# Fitting a minibinder to an AsnC family regulator

How does a small protein hold a surface that mixes exposed backbone, greasy side chains and charges? Backbone groups need hydrogen-bond partners, nonpolar groups need cover, and charges need water or an opposite charge. This site on an AsnC family transcriptional regulator from Paracoccaceae bacterium poses all three problems to an 84-residue minibinder.

Target sequence: MNCVFVQIRCKPGKIFQVAEEITLKEIQSELYSTSGTFDLLLKLYIPTDEDVGEFINDNLLNIKGIKRTLTTLTFKAF

Starting binder: SRPLSEEAIRILEEIMEIAKELGFEEEVRRFMPELEEIARRDEELLREILKGFRTLRRARKRGQEMRLIVVARKATLILRVERN

Computed backbone of the complex, before any changes:
């Protein structure tokens, strides 16, 4: 499993709807509300044989209310 | 220091090829000593970094915003592909 973080900027008024949809899909390990340029921080575990970009496109970007995302790849936990 | 395996050399060459394709040649060249250190000590981590570079390339083609961060002993590499 590969750990990936996704920062999510939501359309105005859509933060709770997006968070609820993510929770209902049960794809997240952790999901947080954040301050700053993005509204949500999502922690995912993705099978090592799956393409990270495709997983996010198919499972996350179809959620109405998301304005943009930034995905951060990780390699090693300290 | 140990010499690099033939496989590690191939991986480093592919990383540089991807870097050139994405416009990150100078950044990766400066980081190459750290990648070579990783290659000598942890070839599995080097393979995971290559997978990360391949993923970053596909993200560019899809117009997805994605970044790759490699923390090494003496430097950190941060590469980011932007959405369309």
């Amino acid at each position: 499993m590969n750990c990936v973080f996704v920062q999510i900027r939501c359309k105005p008024g859509k933060i709770f709807q997006v968070a609820e949809e993510i929770t209902l899909k049960e794809i997240q390990s952790e999901l947080y509300s954040t301050s700053g340029t993005f509204d949500l921080l999502l922690k995912l575990y993705i099978p090592t044989d799956e393409d990270v970009g495709e997983f996010i496109n198919d499972n996350l970007l179809n959620i109405k209310g998301i304005k943009r995302t930034l995905t951060t790849l990780t390699f090693k936990a300290f | 220091s140990r010499p690099l395996s033939e496989e590690a050399i191939r991986i480093l060459e592919e990383i540089m090829e991807i870097a050139k394709e994405l416009g990150f040649e100078e950044e990766v060249r400066r980081f190459m000593p750290e990648l070579e250190e990783i290659a000598r000590r942890d070839e599995e981590l080097l393979r995971e970094i290559l997978k990360g570079f391949r993923t970053l390339r596909r993200a560019r083609k899809r117009g997805q915003e994605m970044r790759l961060i490699v923390v090494a002993r003496k430097a950190t590499l941060i590469l980011r592909v932007e959405r369309n």

All structures and changes in binding here come from computation, not experiment. Each mutant is compared with the parent sequence, meaning the best design up to that point.

## Q64A

What does alanine do in the loop after the binder's third helix?

Prediction: Binding weakens greatly. Q64 lies against target G53 and hydrogen-bonds to its backbone. Alanine cannot make that side-chain bond, which may explain why the mutant has no reliable pose.

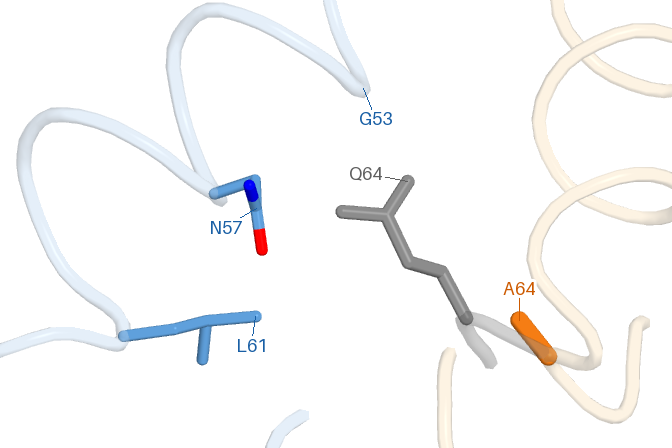
Q64A overlaid on the parent pose near target G53 and N57, with the old side chain gray, the new one orange and target residues blue. Only one of the repeated predictions is pictured each time, with dashes for its possible hydrogen bonds; the discussion ignores those that don't recur across predictions.

## E65Q+M66W

How do glutamine and tryptophan fare at the entrance to the binder's first strand?

Prediction: The mutant ranks far worse, with no dependable placement. E65 forms a salt bridge with target R68, and M66 packs against target T71 and L73. Lost charge, added bulk or both could be responsible.

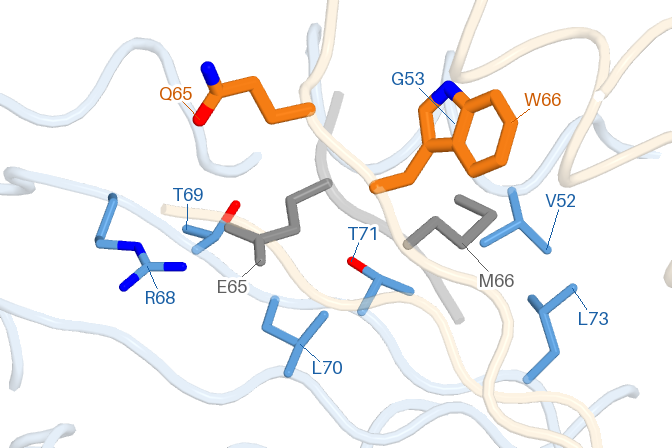
E65Q+M66W overlaid on the parent pose near target R68, T71 and L73.

## R2P

What about proline near the binder's N-terminus?

Prediction: The ranking is essentially unchanged. Neither residue keeps steady contact with the target from this loop, and the parent sequence stays.

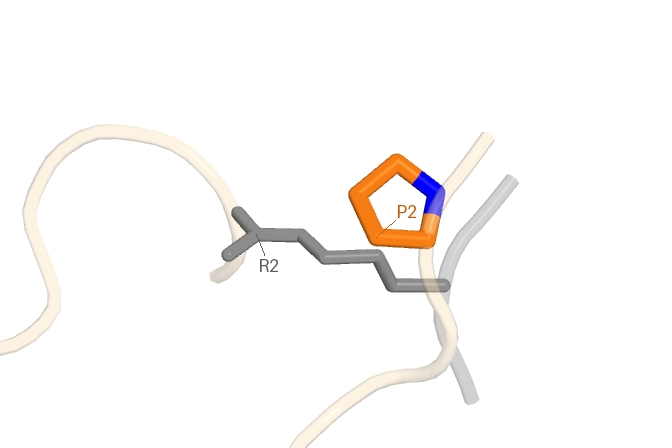
R2P, with no target residue near enough to draw.

## Q64E+R83F

What follows from changing the charge of two binder loops?

Prediction: Binding is much weaker, and the pose is uncertain. Phenylalanine removes a positive charge that lay near target R68, but glutamate lacks the amide donor Q64 can offer the backbone of target G53. Their effects cannot be separated.

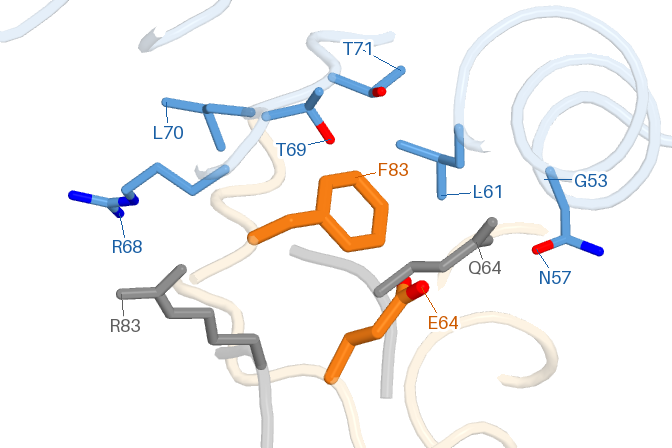
Q64E+R83F overlaid on the parent pose near target G53 and R68.

## T55N+L68M

How does the binder respond to asparagine in its third helix and methionine in its first strand?

Prediction: This pair strengthens binding. T55 rests on target L73, whereas N55 contacts target V52 and hydrogen-bonds to its backbone. M68 keeps leucine's contact with target F75 and also reaches L73, while binder E48 gains a hydrogen bond to target N2. Either replacement may account for the gain, and both enter the parent sequence.

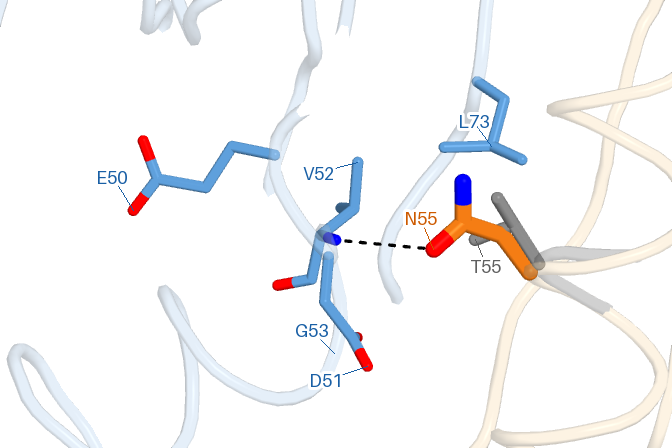
T55N beside target V52 and L73.

## N55I+R62T

What happens with two branched side chains in the third helix?

Prediction: The mutant ranks worse. I55 packs on target V52 and L73 but cannot keep asparagine's hydrogen bond, and T62 gives up the salt bridge to target D51. Binder E48 also loses its bond to target N2. Nonpolar contact apparently does not repay these losses.

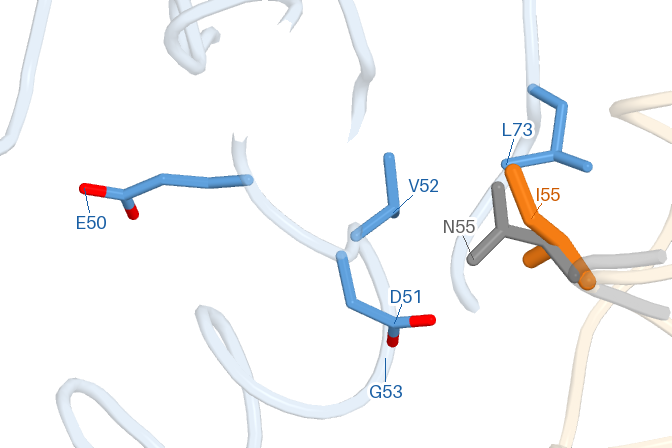
N55I beside target V52 and L73.

## R58M

How does methionine compare with arginine at this helix position?

Prediction: They rank about equally, so the parent sequence stands. R58 packs against target D51 and forms a salt bridge with it, while M58 only grazes it. That bridge seems dispensable, perhaps because binder R62 also pairs with D51.

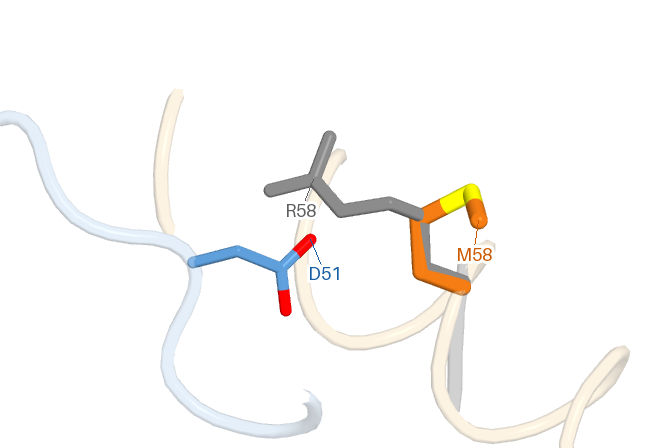
R58M beside target D51.

## G52I

What does isoleucine do in place of this helical glycine?

Prediction: It weakens binding sharply. Glycine scarcely meets target L73 and F75, and isoleucine packs on both. However, binder M68 loses L73 and binder E48 loses its bond to target N2, suggesting that the bulk disturbs the neighbors.

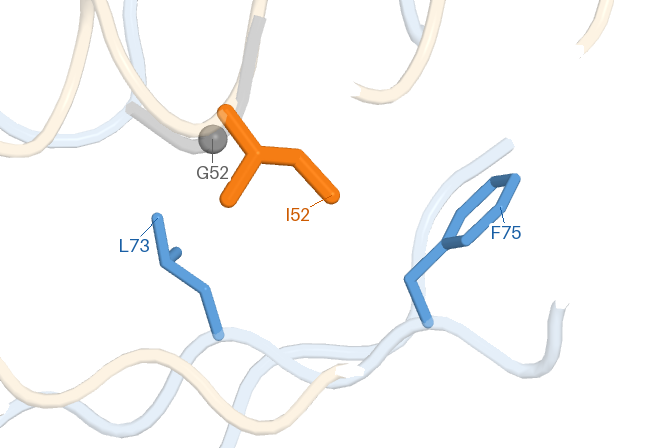
G52I beside target L73 and F75.

## R67H+M68W

How do two rings fare in the first strand?

Prediction: They rank far worse, with no credible pose. R67 pairs backbone to backbone with target T71 and L73 and hydrogen-bonds to T72, while M68 covers target L73 and F75. Rigid rings may fit this junction poorly, though neither is tested alone.

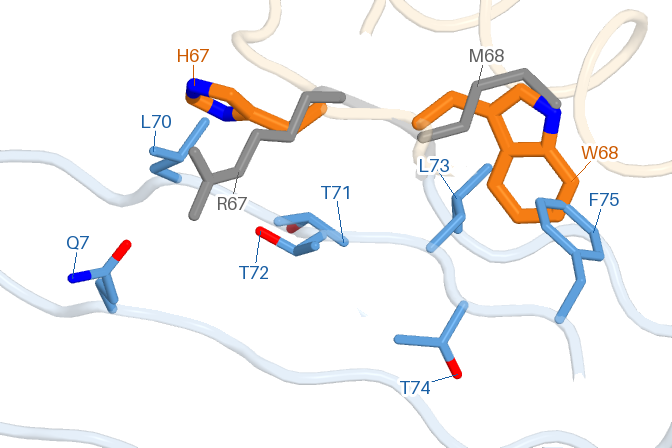
R67H+M68W overlaid on the parent pose along target L70 to F75.

## R58E+E65L

What comes of reversing a charge in the third helix and removing one in the following loop?

Prediction: Binding drops steeply, and no pose is dependable. E58 would set a negative charge beside target D51, and L65 cannot keep the salt bridge to target R68. Since R58M is tolerated, repulsion or the change at 65 is a likelier cause than simply losing arginine.

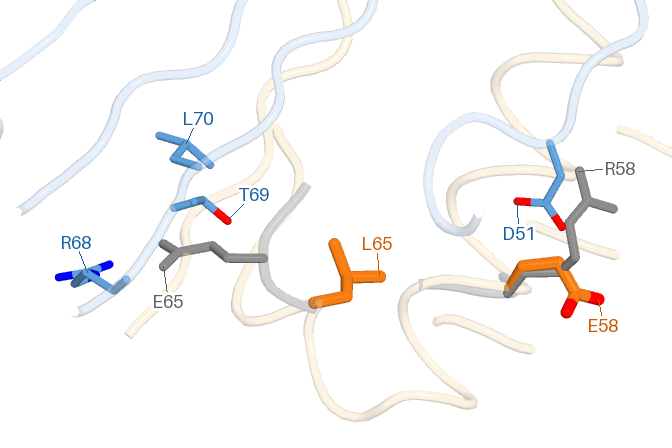
R58E+E65L overlaid on the parent pose near target D51 and R68.

## V71E

How does glutamate compare with valine farther along the first strand?

Prediction: It ranks better and joins the parent sequence. Both residues pack on target F78, but E71 adds backbone hydrogen bonds with target F75 and A77. Binder I38 now meets A77, and binder L45 and E48 meet F75, although binder M68 loses target L73. Since the new bonds use the main chain, the gain may reflect better seating of the strand.

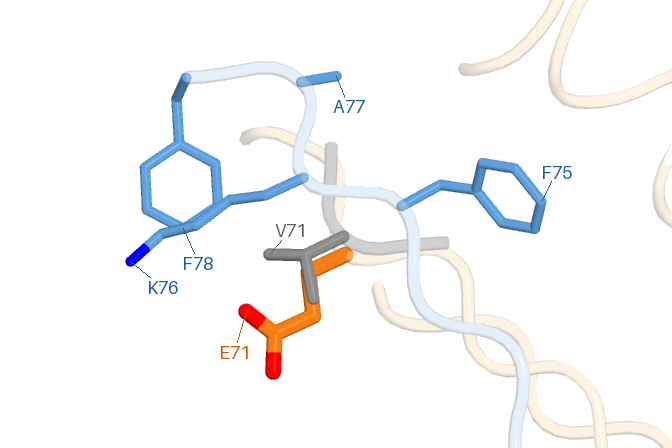
V71E beside target F75, A77 and F78.

## I69F+R73I

What is the effect of phenylalanine in the first strand and isoleucine in the next loop?

Prediction: The mutant ranks much worse and has no trustworthy pose. I69 packs on target T72 and pairs with the backbone of target L73 and F75, whereas R73 only brushes target A77 and F78. Crowding by the ring is plausible but unproven.

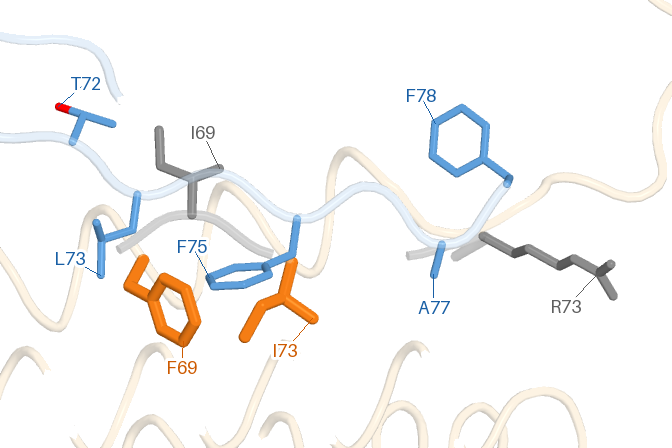
I69F+R73I overlaid on the parent pose near target T72, F75 and F78.

## K51N+R67K

What do asparagine in the third helix and lysine in the first strand bring?

Prediction: Binding strengthens, and both replacements are carried forward. Position 51 trades a salt bridge with target D49 for a hydrogen bond to the backbone of target T48, and binder N55 gains one to the backbone of target E50. K67 keeps the strand pairing and packing on target T72, but loses arginine's hydrogen bond to T72 and contact with target L70. The helix may sit more snugly, though the credit cannot be divided.

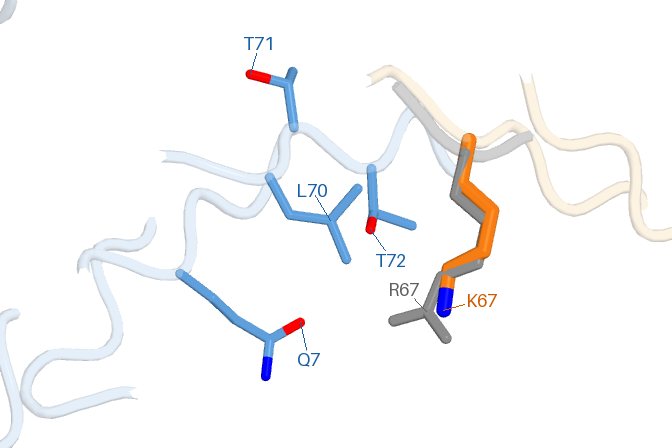
R67K beside target L70, T71 and T72.

## K67N+E71Y

How does the first strand respond to asparagine and tyrosine?

Prediction: The pair ranks far worse. N67 adds a hydrogen bond to target T72, but Y71, though still on target F78, loses the backbone bonds to F75 and A77. Binder I38 and L45 also leave A77, so this end of the interface probably loosens.

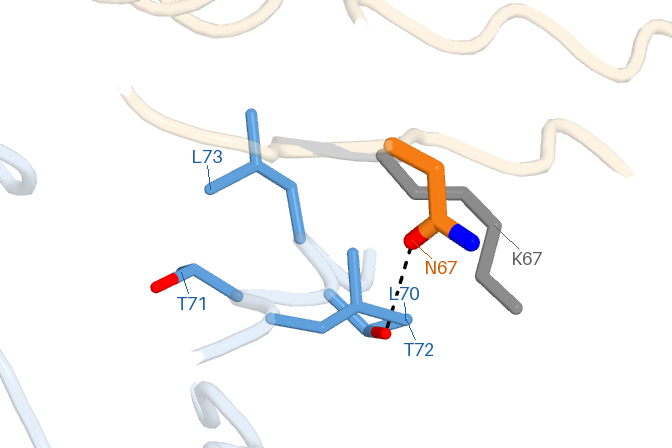
K67N beside target T71, T72 and L73.

## E65I+E71K

What happens when a loop glutamate and a strand glutamate are replaced together?

Prediction: Binding weakens. I65 still touches target L70 but loses the salt bridge to target R68, while K71 keeps glutamate's contacts. The missing bridge is the visible cost, though the charge reversal at 71 could contribute.

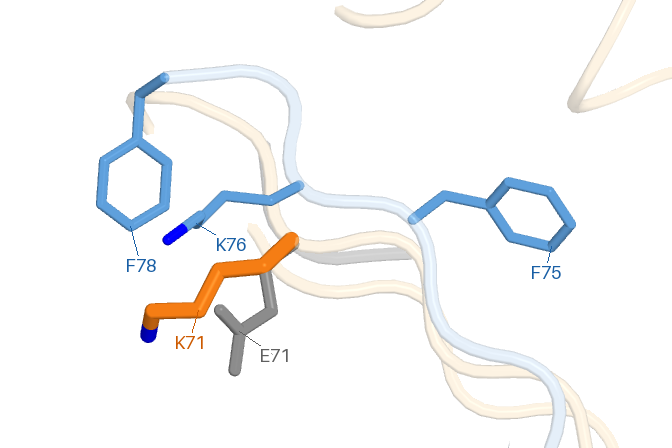
E71K beside target F75, K76 and F78.

## N55M+E71D

How do methionine in the helix and a shorter acid in the strand perform?

Prediction: They rank worse. D71 keeps the backbone pairing and adds contact with target K76. M55 packs on target V52 and L73 but forfeits the bonds to the backbone of E50 and V52. Binder E48, N51 and Q64 lose hydrogen bonds too, hinting at a wider shift.

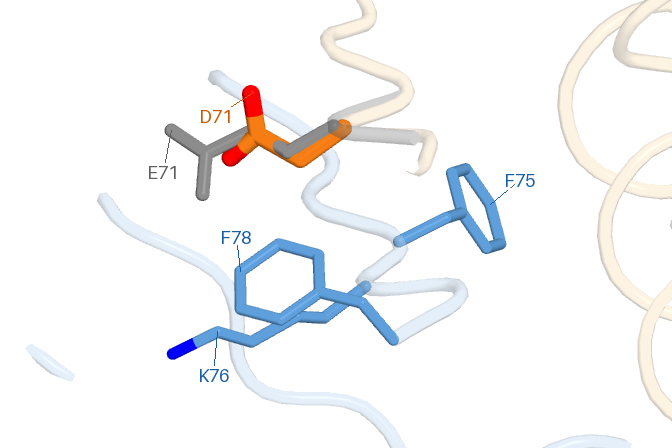
E71D beside target F75, K76 and F78.

## M68L+E71M

What about leucine and methionine in the first strand?

Prediction: The mutant binds more weakly. L68 still packs on target F75, and M71 retains the backbone bonds and the contact with target F78. The contacts do not explain the decline.

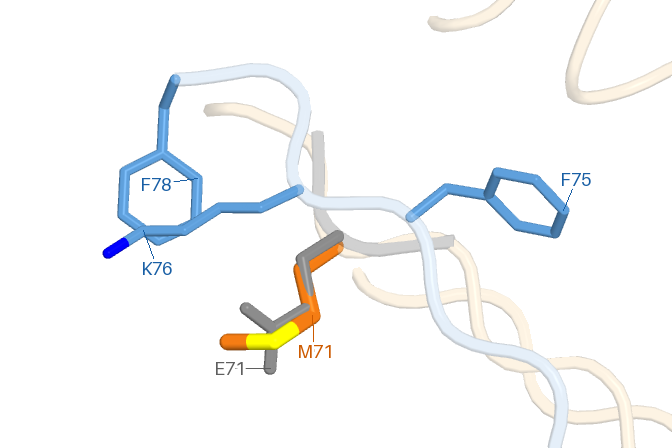
E71M beside target F75, K76 and F78.

## E48N+E71P

What follows from asparagine in the third helix and proline in the first strand?

Prediction: This mutant ranks worse. E48 hydrogen-bonds to target N2 and packs on T48 and F75, all of which the shorter N48 hardly reaches. P71 stays on target F78 but, lacking a backbone NH, loses the pairing with F75 and A77. Both losses probably count.

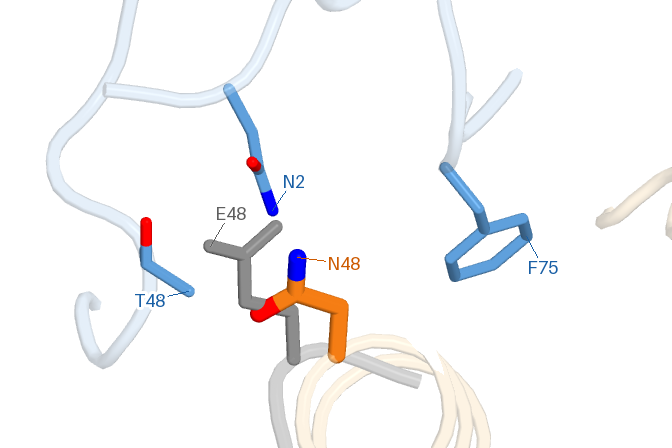
E48N beside target N2, T48 and F75.

## What does this target want from a binder?

The best design carries K51N+T55N+R67K+L68M+V71E. It ranks far better than the start and has a confidently modelled interface.

Final binder: SRPLSEEAIRILEEIMEIAKELGFEEEVRRFMPELEEIARRDEELLREILNGFRNLRRARKRGQEMKMIVEARKATLILRVERN

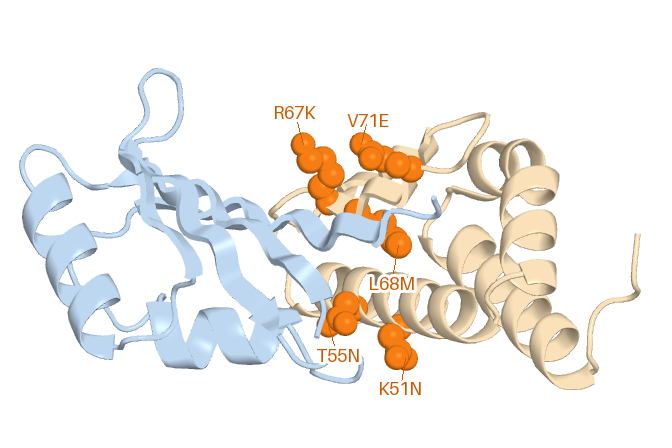
The final complex, with the target pale blue, the binder pale orange and side chains that differ from the start as orange spheres.

The predictions favor a binder strand paired with the target backbone from T71 to A77, through K67, I69 and E71. Glutamate at 71 is the one gain traced to a single replacement. Flexible or aliphatic side chains at binder 66, 68 and 70 cover target L73 and F75, helped by L45 and I49.

Along the helix and its loop, the predictions favor amides at binder 51, 55 and 64 that bond to the target backbone. They also favor E48 reaching target N2, E65 opposite target R68 and R62 opposite target D51. Much of this evidence comes from paired replacements, so individual preferences remain tentative.

Binder positions 2 and 58 each tolerate the one replacement tried alone. The predictions argue against bulk at 52 and alanine at 64 and, less directly, against rings in the pairing strand, nonpolar residues at 55 or 65, and an acid facing target D51.